The target is the bacterial sulfurtransferase complex subunit TusC.

Target sequence: MSETVAVLMRKAPYGSVYTAEGFRSMMGIGVFELDISVVFVDDGVYALAKGQNPAALDMKPLGEGFPMLPDFGVTKFYVHEGSLQERGLTQDDLVMNVEMVDDTGVAHVLRSCGVVLPF

Starting minibinder sequence: SPSFRERFFRALARIAAIVMDLFYEPLKERGGKGLSPEDLREILKHVMYYVYRKIREALERGVFPEDLEDVVDPDELYRMFEELIRRYRR

Structure prediction before any mutation:
Amino acid sequence: MSETVAVLMRKAPYGSVYTAEGFRSMMGIGVFELDISVVFVDDGVYALAKGQNPAALDMKPLGEGFPMLPDFGVTKFYVHEGSLQERGLTQDDLVMNVEMVDDTGVAHVLRSCGVVLPF
Amino acid sequence: SPSFRERFFRALARIAAIVMDLFYEPLKERGGKGLSPEDLREILKHVMYYVYRKIREALERGVFPEDLEDVVDPDELYRMFEELIRRYRR
């Protein structure tokens, strides 16, 4: 397959199933060699934050999983810089390296993809 | 329909998440001995292409699947996964 897909992560982890569903979805569809771009905005940025320990909530460690995604064909990760700033987070607070983008960058990535899957 | 492509990939992503939860996670936990990470990905690829075909068939009939059982018998899929595991573990 040669489709371009954006996975838009909007919801905070551990208060709903959306983050975990998004993570498992991108692992599963990554086997198809799709051109996948993962975009974190708003509360979705918390999915990548260090120190969000799911053990205190008796949940799976989602943060450990994201750095494994390149092995499943998912290699492009974008984080909305404004969303981090509003939440007092910086690149150093994240579990992996990502491309920081402003409002225009988020819009560009989403417009360049044929399908957007929001979570 | 104008959103056929979006509906297809949303169904695929949703059902992929279920497949990962029901099959990949237990397989990884049960011990990947005899199965490399590449073997696991190849097994998943076979399963996901089967599911992909079933989703496409459903959509061609005008059926919009929301769960795994809308497109496949979960027991059949489980047996397929176990058969693939046996083939790759040798």

Every structure and every conclusion about binding here comes from computational prediction, not from measurement.

Round 1 changes the binder's arginine 5 to tyrosine, alanine 13 to glycine, lysine 45 to valine and methionine 48 to isoleucine. Applied to the starting design, the set is predicted to strongly disfavor binding. No reliable pose emerges. Tyrosine cannot keep the salt bridge from Arg5 to the target's Glu3, glycine may weaken the first helix where it meets the target's Ser25, and isoleucine reshapes a contact with the target's Val31 and Phe32. The causes cannot be separated, and the starting design remains the current lead.

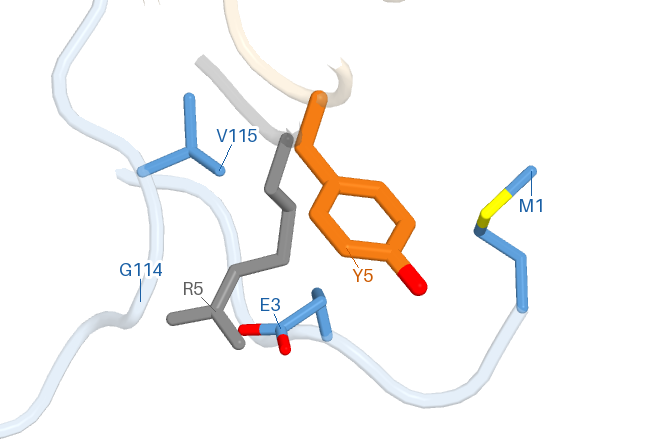
Arginine 5 to tyrosine near the target's Met1, Glu3, Gly114 and Val115, with the old side chain gray, the new one orange and target residues blue. Dashes in these pictures mark polar contacts in a single prediction; some don't hold up in repeat predictions, and the text doesn't count them.

Round 2 changes arginine 10 to phenylalanine, arginine 14 to lysine, methionine 20 to asparagine and tyrosine 24 to tryptophan. Predicted outcome: a large loss of affinity. The binder has no dependable placement. Both arginines only graze the target, whereas Met20 lies against its Arg24, Met27 and Gly28, and Tyr24 against its Met27 and Phe72. Polar asparagine may suit that mostly nonpolar patch poorly, though it is not tested alone.

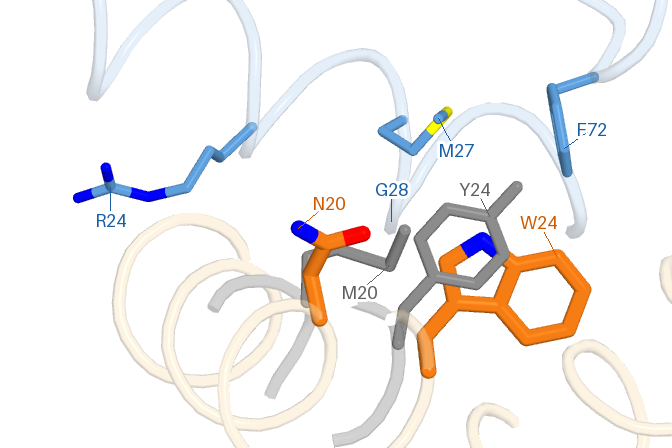
Methionine 20 to asparagine and tyrosine 24 to tryptophan, with the target's Arg24, Met27, Gly28 and Phe72.

In round 3, grafting glutamate 6 to glutamine onto the current lead improves its predicted grip on the target. Glu6, in the first helix, only brushes the target strand from Val115 to Leu117, while Gln6 hydrogen-bonds to the backbone of Val116. An amide can donate a hydrogen bond as well as accept one and carries no charge to bury, which probably suits this strand better. The variant becomes the current lead.

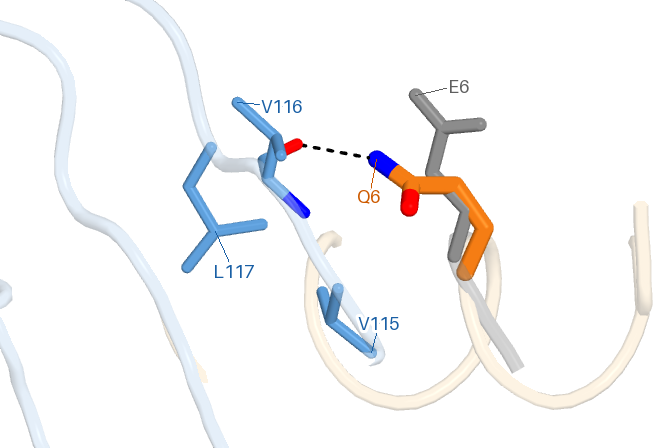
Glutamate 6 to glutamine beside the target's Val115, Val116 and Leu117.

In round 4, upon changing alanine 17 to lysine, the complex is predicted to form much less readily. Ala17 rests on the target's Arg24. Lys17 keeps that contact and reaches the target's Glu21, and the binder's Tyr24 picks up Met27, but its Leu44 loses the target's Val31. A long, positive side chain beside an arginine may repel it or nudge the binder out of position.

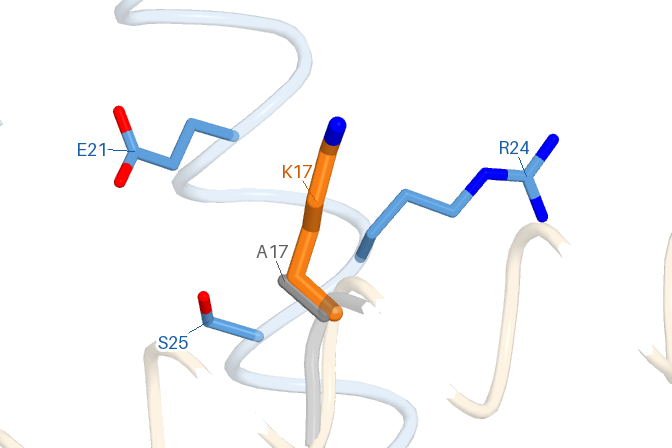
Alanine 17 to lysine, with the target's Glu21, Arg24 and Ser25.

In round 5, methionine 48 to isoleucine is predicted to reduce affinity sharply compared with the current lead. Met48 extends from the second helix onto the target's Gly28, Val31 and Phe32, and with isoleucine no credible pose remains. Both residues are hydrophobic, so shape is the likely issue: methionine is long and flexible, while isoleucine branches close to the backbone. This change could by itself account for round 1.

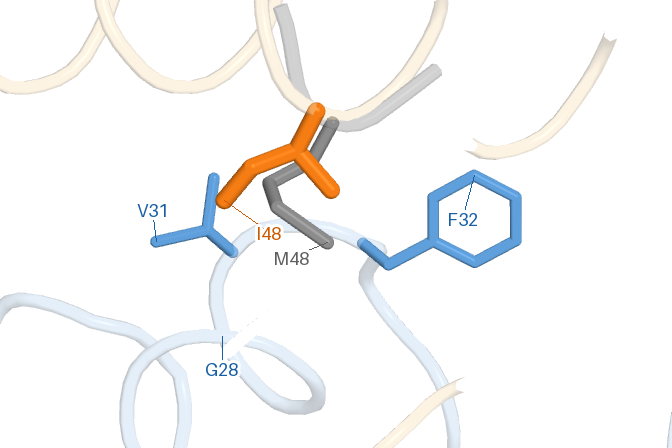
Methionine 48 to isoleucine against the target's Gly28, Val31 and Phe32.

Round 6 changes arginine 14 to isoleucine, leucine 44 to phenylalanine, lysine 45 to aspartate and tyrosine 52 to arginine. Applied to the current lead, these strongly disfavor binding in the model. The docking becomes uncertain. Leu44 and Lys45 lie on the target's Val31, and Tyr52 on its Met1 and Phe32. Added bulk at 44 and new charged groups at 45 and 52 could each disturb this hydrophobic face.

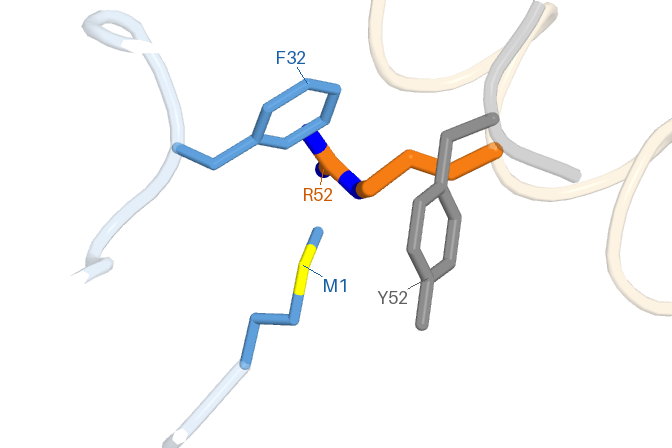
Tyrosine 52 to arginine, overlaid on the earlier design's pose, with the target's Met1 and Phe32.

Round 7 changes phenylalanine 9 to leucine, alanine 17 to serine, aspartate 21 to tyrosine and lysine 45 to serine. Predicted outcome: a loss of affinity. Leu9 keeps the target's Glu3, Leu34 and Val115 but misses Val5. Ser17 shifts from the target's Arg24 to Ser25, and Ser45 still touches Val31. Tyr21 cannot keep the salt bridge from Asp21 to the target's Arg24, although the binder's Glu25 forms one instead. Gln6 also loses its backbone hydrogen bond, which may contribute given round 3.

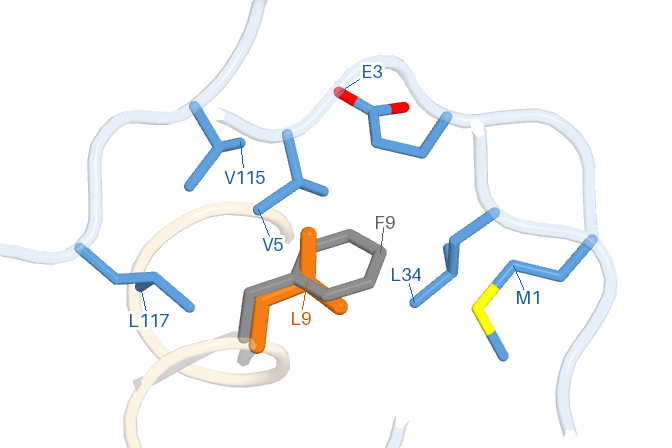
Phenylalanine 9 to leucine among the target's Met1, Glu3, Val5, Leu34, Val115 and Leu117.

In round 8, grafting phenylalanine 9 to arginine, arginine 10 to asparagine, glutamate 25 to aspartate and arginine 41 to glutamine onto the current lead greatly loosens its predicted grip. No trustworthy pose is found. Arg9 brings a charge to the site where phenylalanine meets the target's Val5, Leu34 and Val115, a plausible cost. The set also removes Arg41, which hydrogen-bonds to the backbone of the target's Asp71 and leans on Phe72.

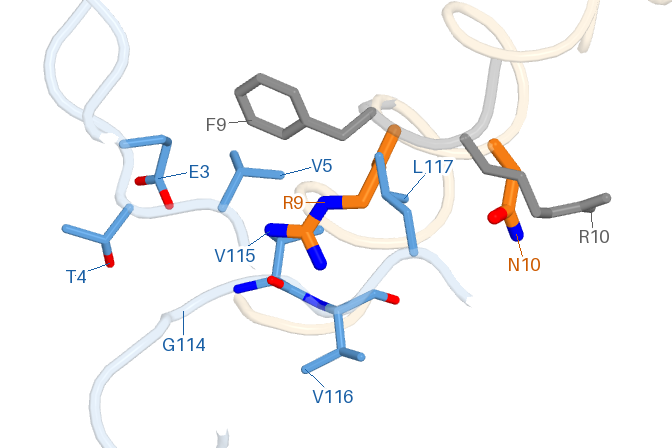
Phenylalanine 9 to arginine and arginine 10 to asparagine, overlaid on the earlier design's pose, with the target's Glu3, Val5, Val115 and Leu117.

In round 9, upon changing phenylalanine 9 to methionine, the complex is predicted to form about as readily. Met9 retains only the target's Val115. The binder's Arg5 stops packing against Glu3 and Val115, while its Leu12 gains the target's Met1. The thinner contacts do not explain the even result, but position 9 apparently tolerates a hydrophobic side chain without a ring. The current lead keeps Phe9.

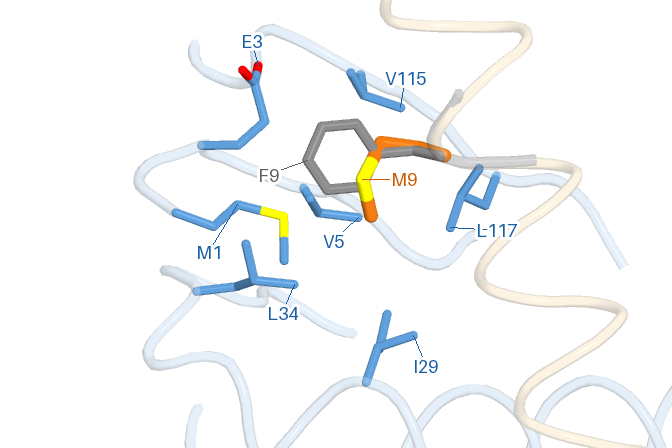
Phenylalanine 9 to methionine, with the target's Met1, Glu3, Val5, Ile29, Leu34, Val115 and Leu117.

In round 10, arginine 5 to lysine, leucine 12 to phenylalanine and methionine 20 to valine are together predicted to enhance affinity over the current lead. Lys5 keeps the target's Val115 but gives up the salt bridge to Glu3. Phe12 meets the target's Ile29 and Phe32, as leucine does, and Val20 keeps Met27 while trading Gly28 for Arg24. The binder's Tyr24 gains Met27, and its Met48 loses Phe32. The contacts offer no clear explanation, though the larger ring at 12 may cover its hydrophobic partners better. All three changes are carried forward.

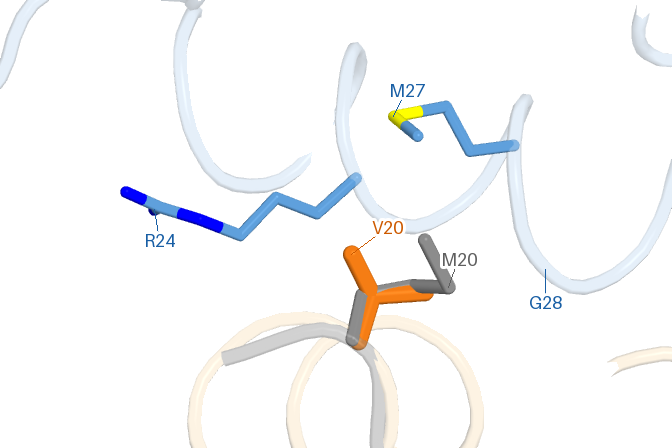
Methionine 20 to valine beside the target's Arg24, Met27 and Gly28.

Round 11 changes glutamine 6 to glutamate, alanine 16 to leucine, arginine 41 to glutamine and methionine 48 to serine. Applied to the current lead, the set is predicted to disfavor binding heavily. Glu6 has no lasting contact, undoing the hydrogen bond of round 3. Gln41 keeps the target's Phe72 but loses Asp71, and little Ser48 hardly reaches Gly28, Val31 and Phe32. Leu16 adds the target's Ile29, yet may crowd Gly28, where alanine allows the helices to sit close.

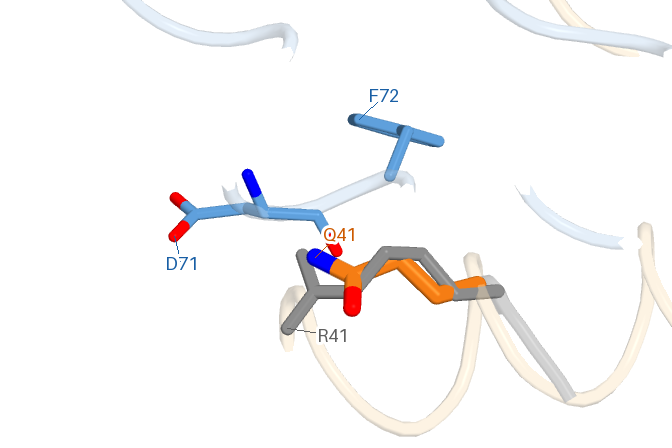
Arginine 41 to glutamine, with the target's Asp71 and Phe72.

Round 12 changes proline 2 to leucine, tyrosine 24 to tryptophan and tyrosine 49 to leucine. Predicted outcome: a loss of affinity. Position 2, in a loop, makes no lasting contact either way. Trp24 keeps the target's Met27 and Phe72 and adds Met68, and Leu49 still touches Phe32. Losing the ring at 49 might matter, but the contacts do not account for the decline.

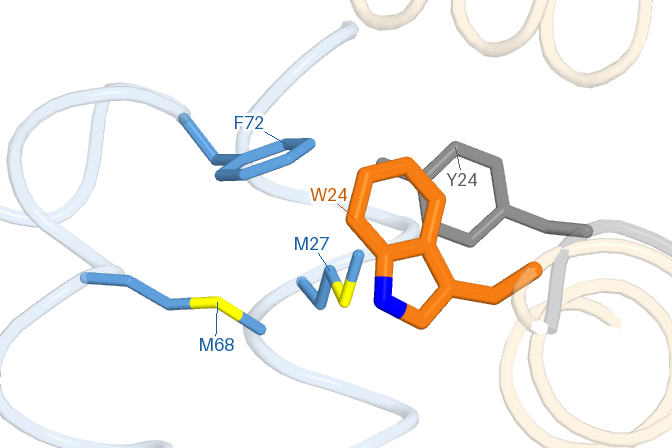
Tyrosine 24 to tryptophan near the target's Met27, Met68 and Phe72.

In round 13, grafting lysine 5 to glycine, glutamine 6 to alanine, glutamate 25 to methionine and leucine 44 to phenylalanine onto the current lead substantially loosens its modelled grip. The binder finds no convincing position. The changes strip away the side chains that touch the target's Val115, hydrogen-bond to Val116 and form a salt bridge with Arg24. As in round 6, phenylalanine may also be too bulky beside the target's Val31.

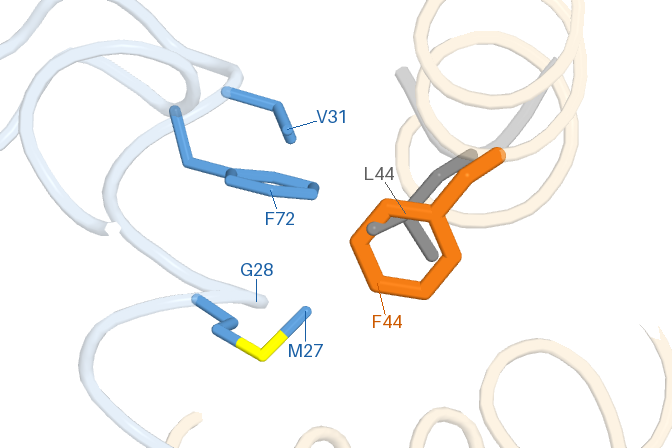
Leucine 44 to phenylalanine, with the target's Met27, Gly28, Val31 and Phe72.

In round 14, upon changing aspartate 21 to glutamine, arginine 41 to methionine and leucine 44 to arginine, the complex is predicted to form far less readily. The pose is again unresolved. Neutral Gln21 cannot form a salt bridge with the target's Arg24, the Met41 side chain cannot donate a hydrogen bond to Asp71, and Arg44 brings a charge to the nonpolar Val31. Any of these could contribute.

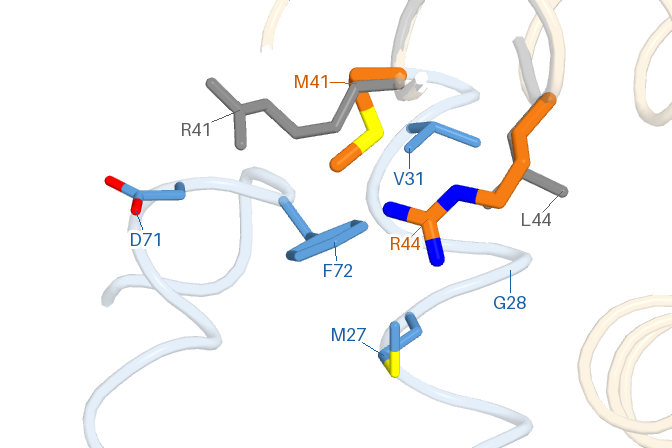
Leucine 44 to arginine and arginine 41 to methionine, overlaid on the earlier design's pose, with the target's Met27, Val31, Asp71 and Phe72.

In round 15, glutamine 6 to methionine, valine 20 to glutamine, lysine 28 to histidine and leucine 44 to asparagine are predicted to reduce affinity greatly compared with the current lead. No placement can be trusted. Met6 lacks the amide that bonds to the target's Val116, and His28 replaces the lysine paired with its Glu64. Gln20 and Asn44 put polar groups where the target presents Met27 and Val31, probably a poor match.

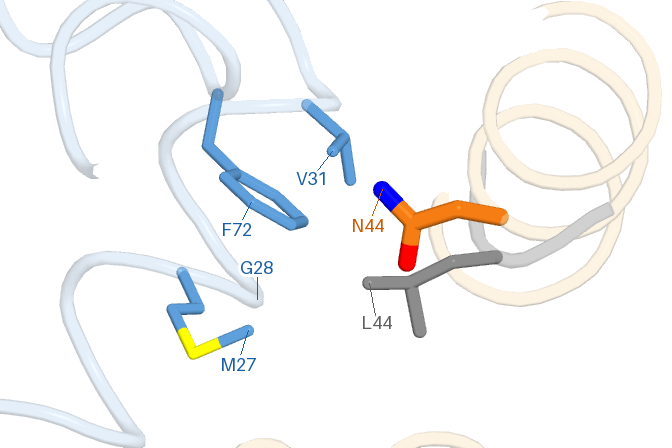
Leucine 44 to asparagine, overlaid on the earlier design's pose, with the target's Met27, Gly28, Val31 and Phe72.

Round 16 changes alanine 17 to serine, tyrosine 24 to tryptophan, aspartate 70 to glycine and arginine 89 to serine. Applied to the current lead, the set is predicted to strongly favor binding. Ser17 stays small and adds a hydrogen bond to the target's Arg24. Trp24 leaves the target's Met27 and Phe72 for Met59 in a loop, where the binder's Leu27 gains Leu62. The binder's Phe9 and Phe12 both reach the target's Met1, while Lys28 loses its salt bridge and Arg41 loses Asp71. Positions 70 and 89, in the third and fourth helices, make no lasting target contact. Ser17 and Trp24 both appear in earlier, poorer variants, so any benefit from them seems to depend on context, and no single change can take the credit. All four are kept.

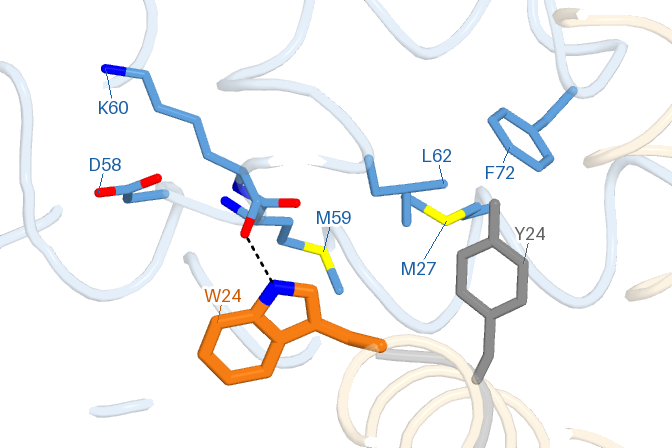
Tyrosine 24 to tryptophan, with the target's Met27, Asp58, Met59, Lys60, Leu62 and Phe72.

The round 16 design is the best overall, predicted to bind far better than the start and with a confidently modelled interface. It combines the changes of rounds 3, 10 and 16.

Final sequence: SPSFKQRFFRAFARIASIVVDLFWEPLKERGGKGLSPEDLREILKHVMYYVYRKIREALERGVFPEDLEGVVDPDELYRMFEELIRRYSR

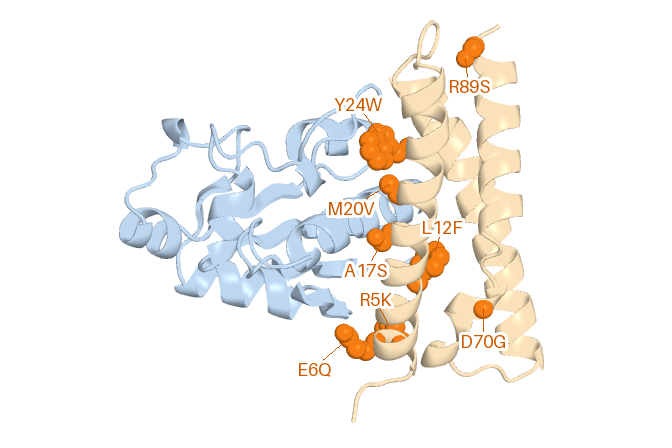
The whole final complex, with the target pale blue, the binder pale orange and side chains that differ from the start as orange spheres.

The predictions favor a binder that lays two helices over the target's helix from Arg24 to Phe32, with a hydrophobic center. Phe12 covers the target's Ile29 and Phe32, and Val20 meets Met27. On the second helix, Leu44, Met48, Tyr49 and Tyr52 together cover the target's Val31 and Phe32. Position 48 favors long, flexible methionine over isoleucine. Position 9 takes phenylalanine or methionine against the target's Val115, and the best design uses Trp24 and Leu27 to reach the target's Met59 and Leu62.

Around that center, the predictions favor glutamine at 6 to hydrogen-bond with the backbone of the target's Val116, and alanine or serine at 17 beside its Arg24. The best design also keeps small alanines at 13 and 16 against the target's helix, Asp21 beside Arg24 and Arg41 on Phe72. The clearest things to avoid are isoleucine at 48, lysine at 17 and glutamate at 6, each compared in isolation. Arginine at 9 or 52, polar amides at 20 and the tested replacements for Leu44 also look unfavorable, though that evidence comes only from combined changes.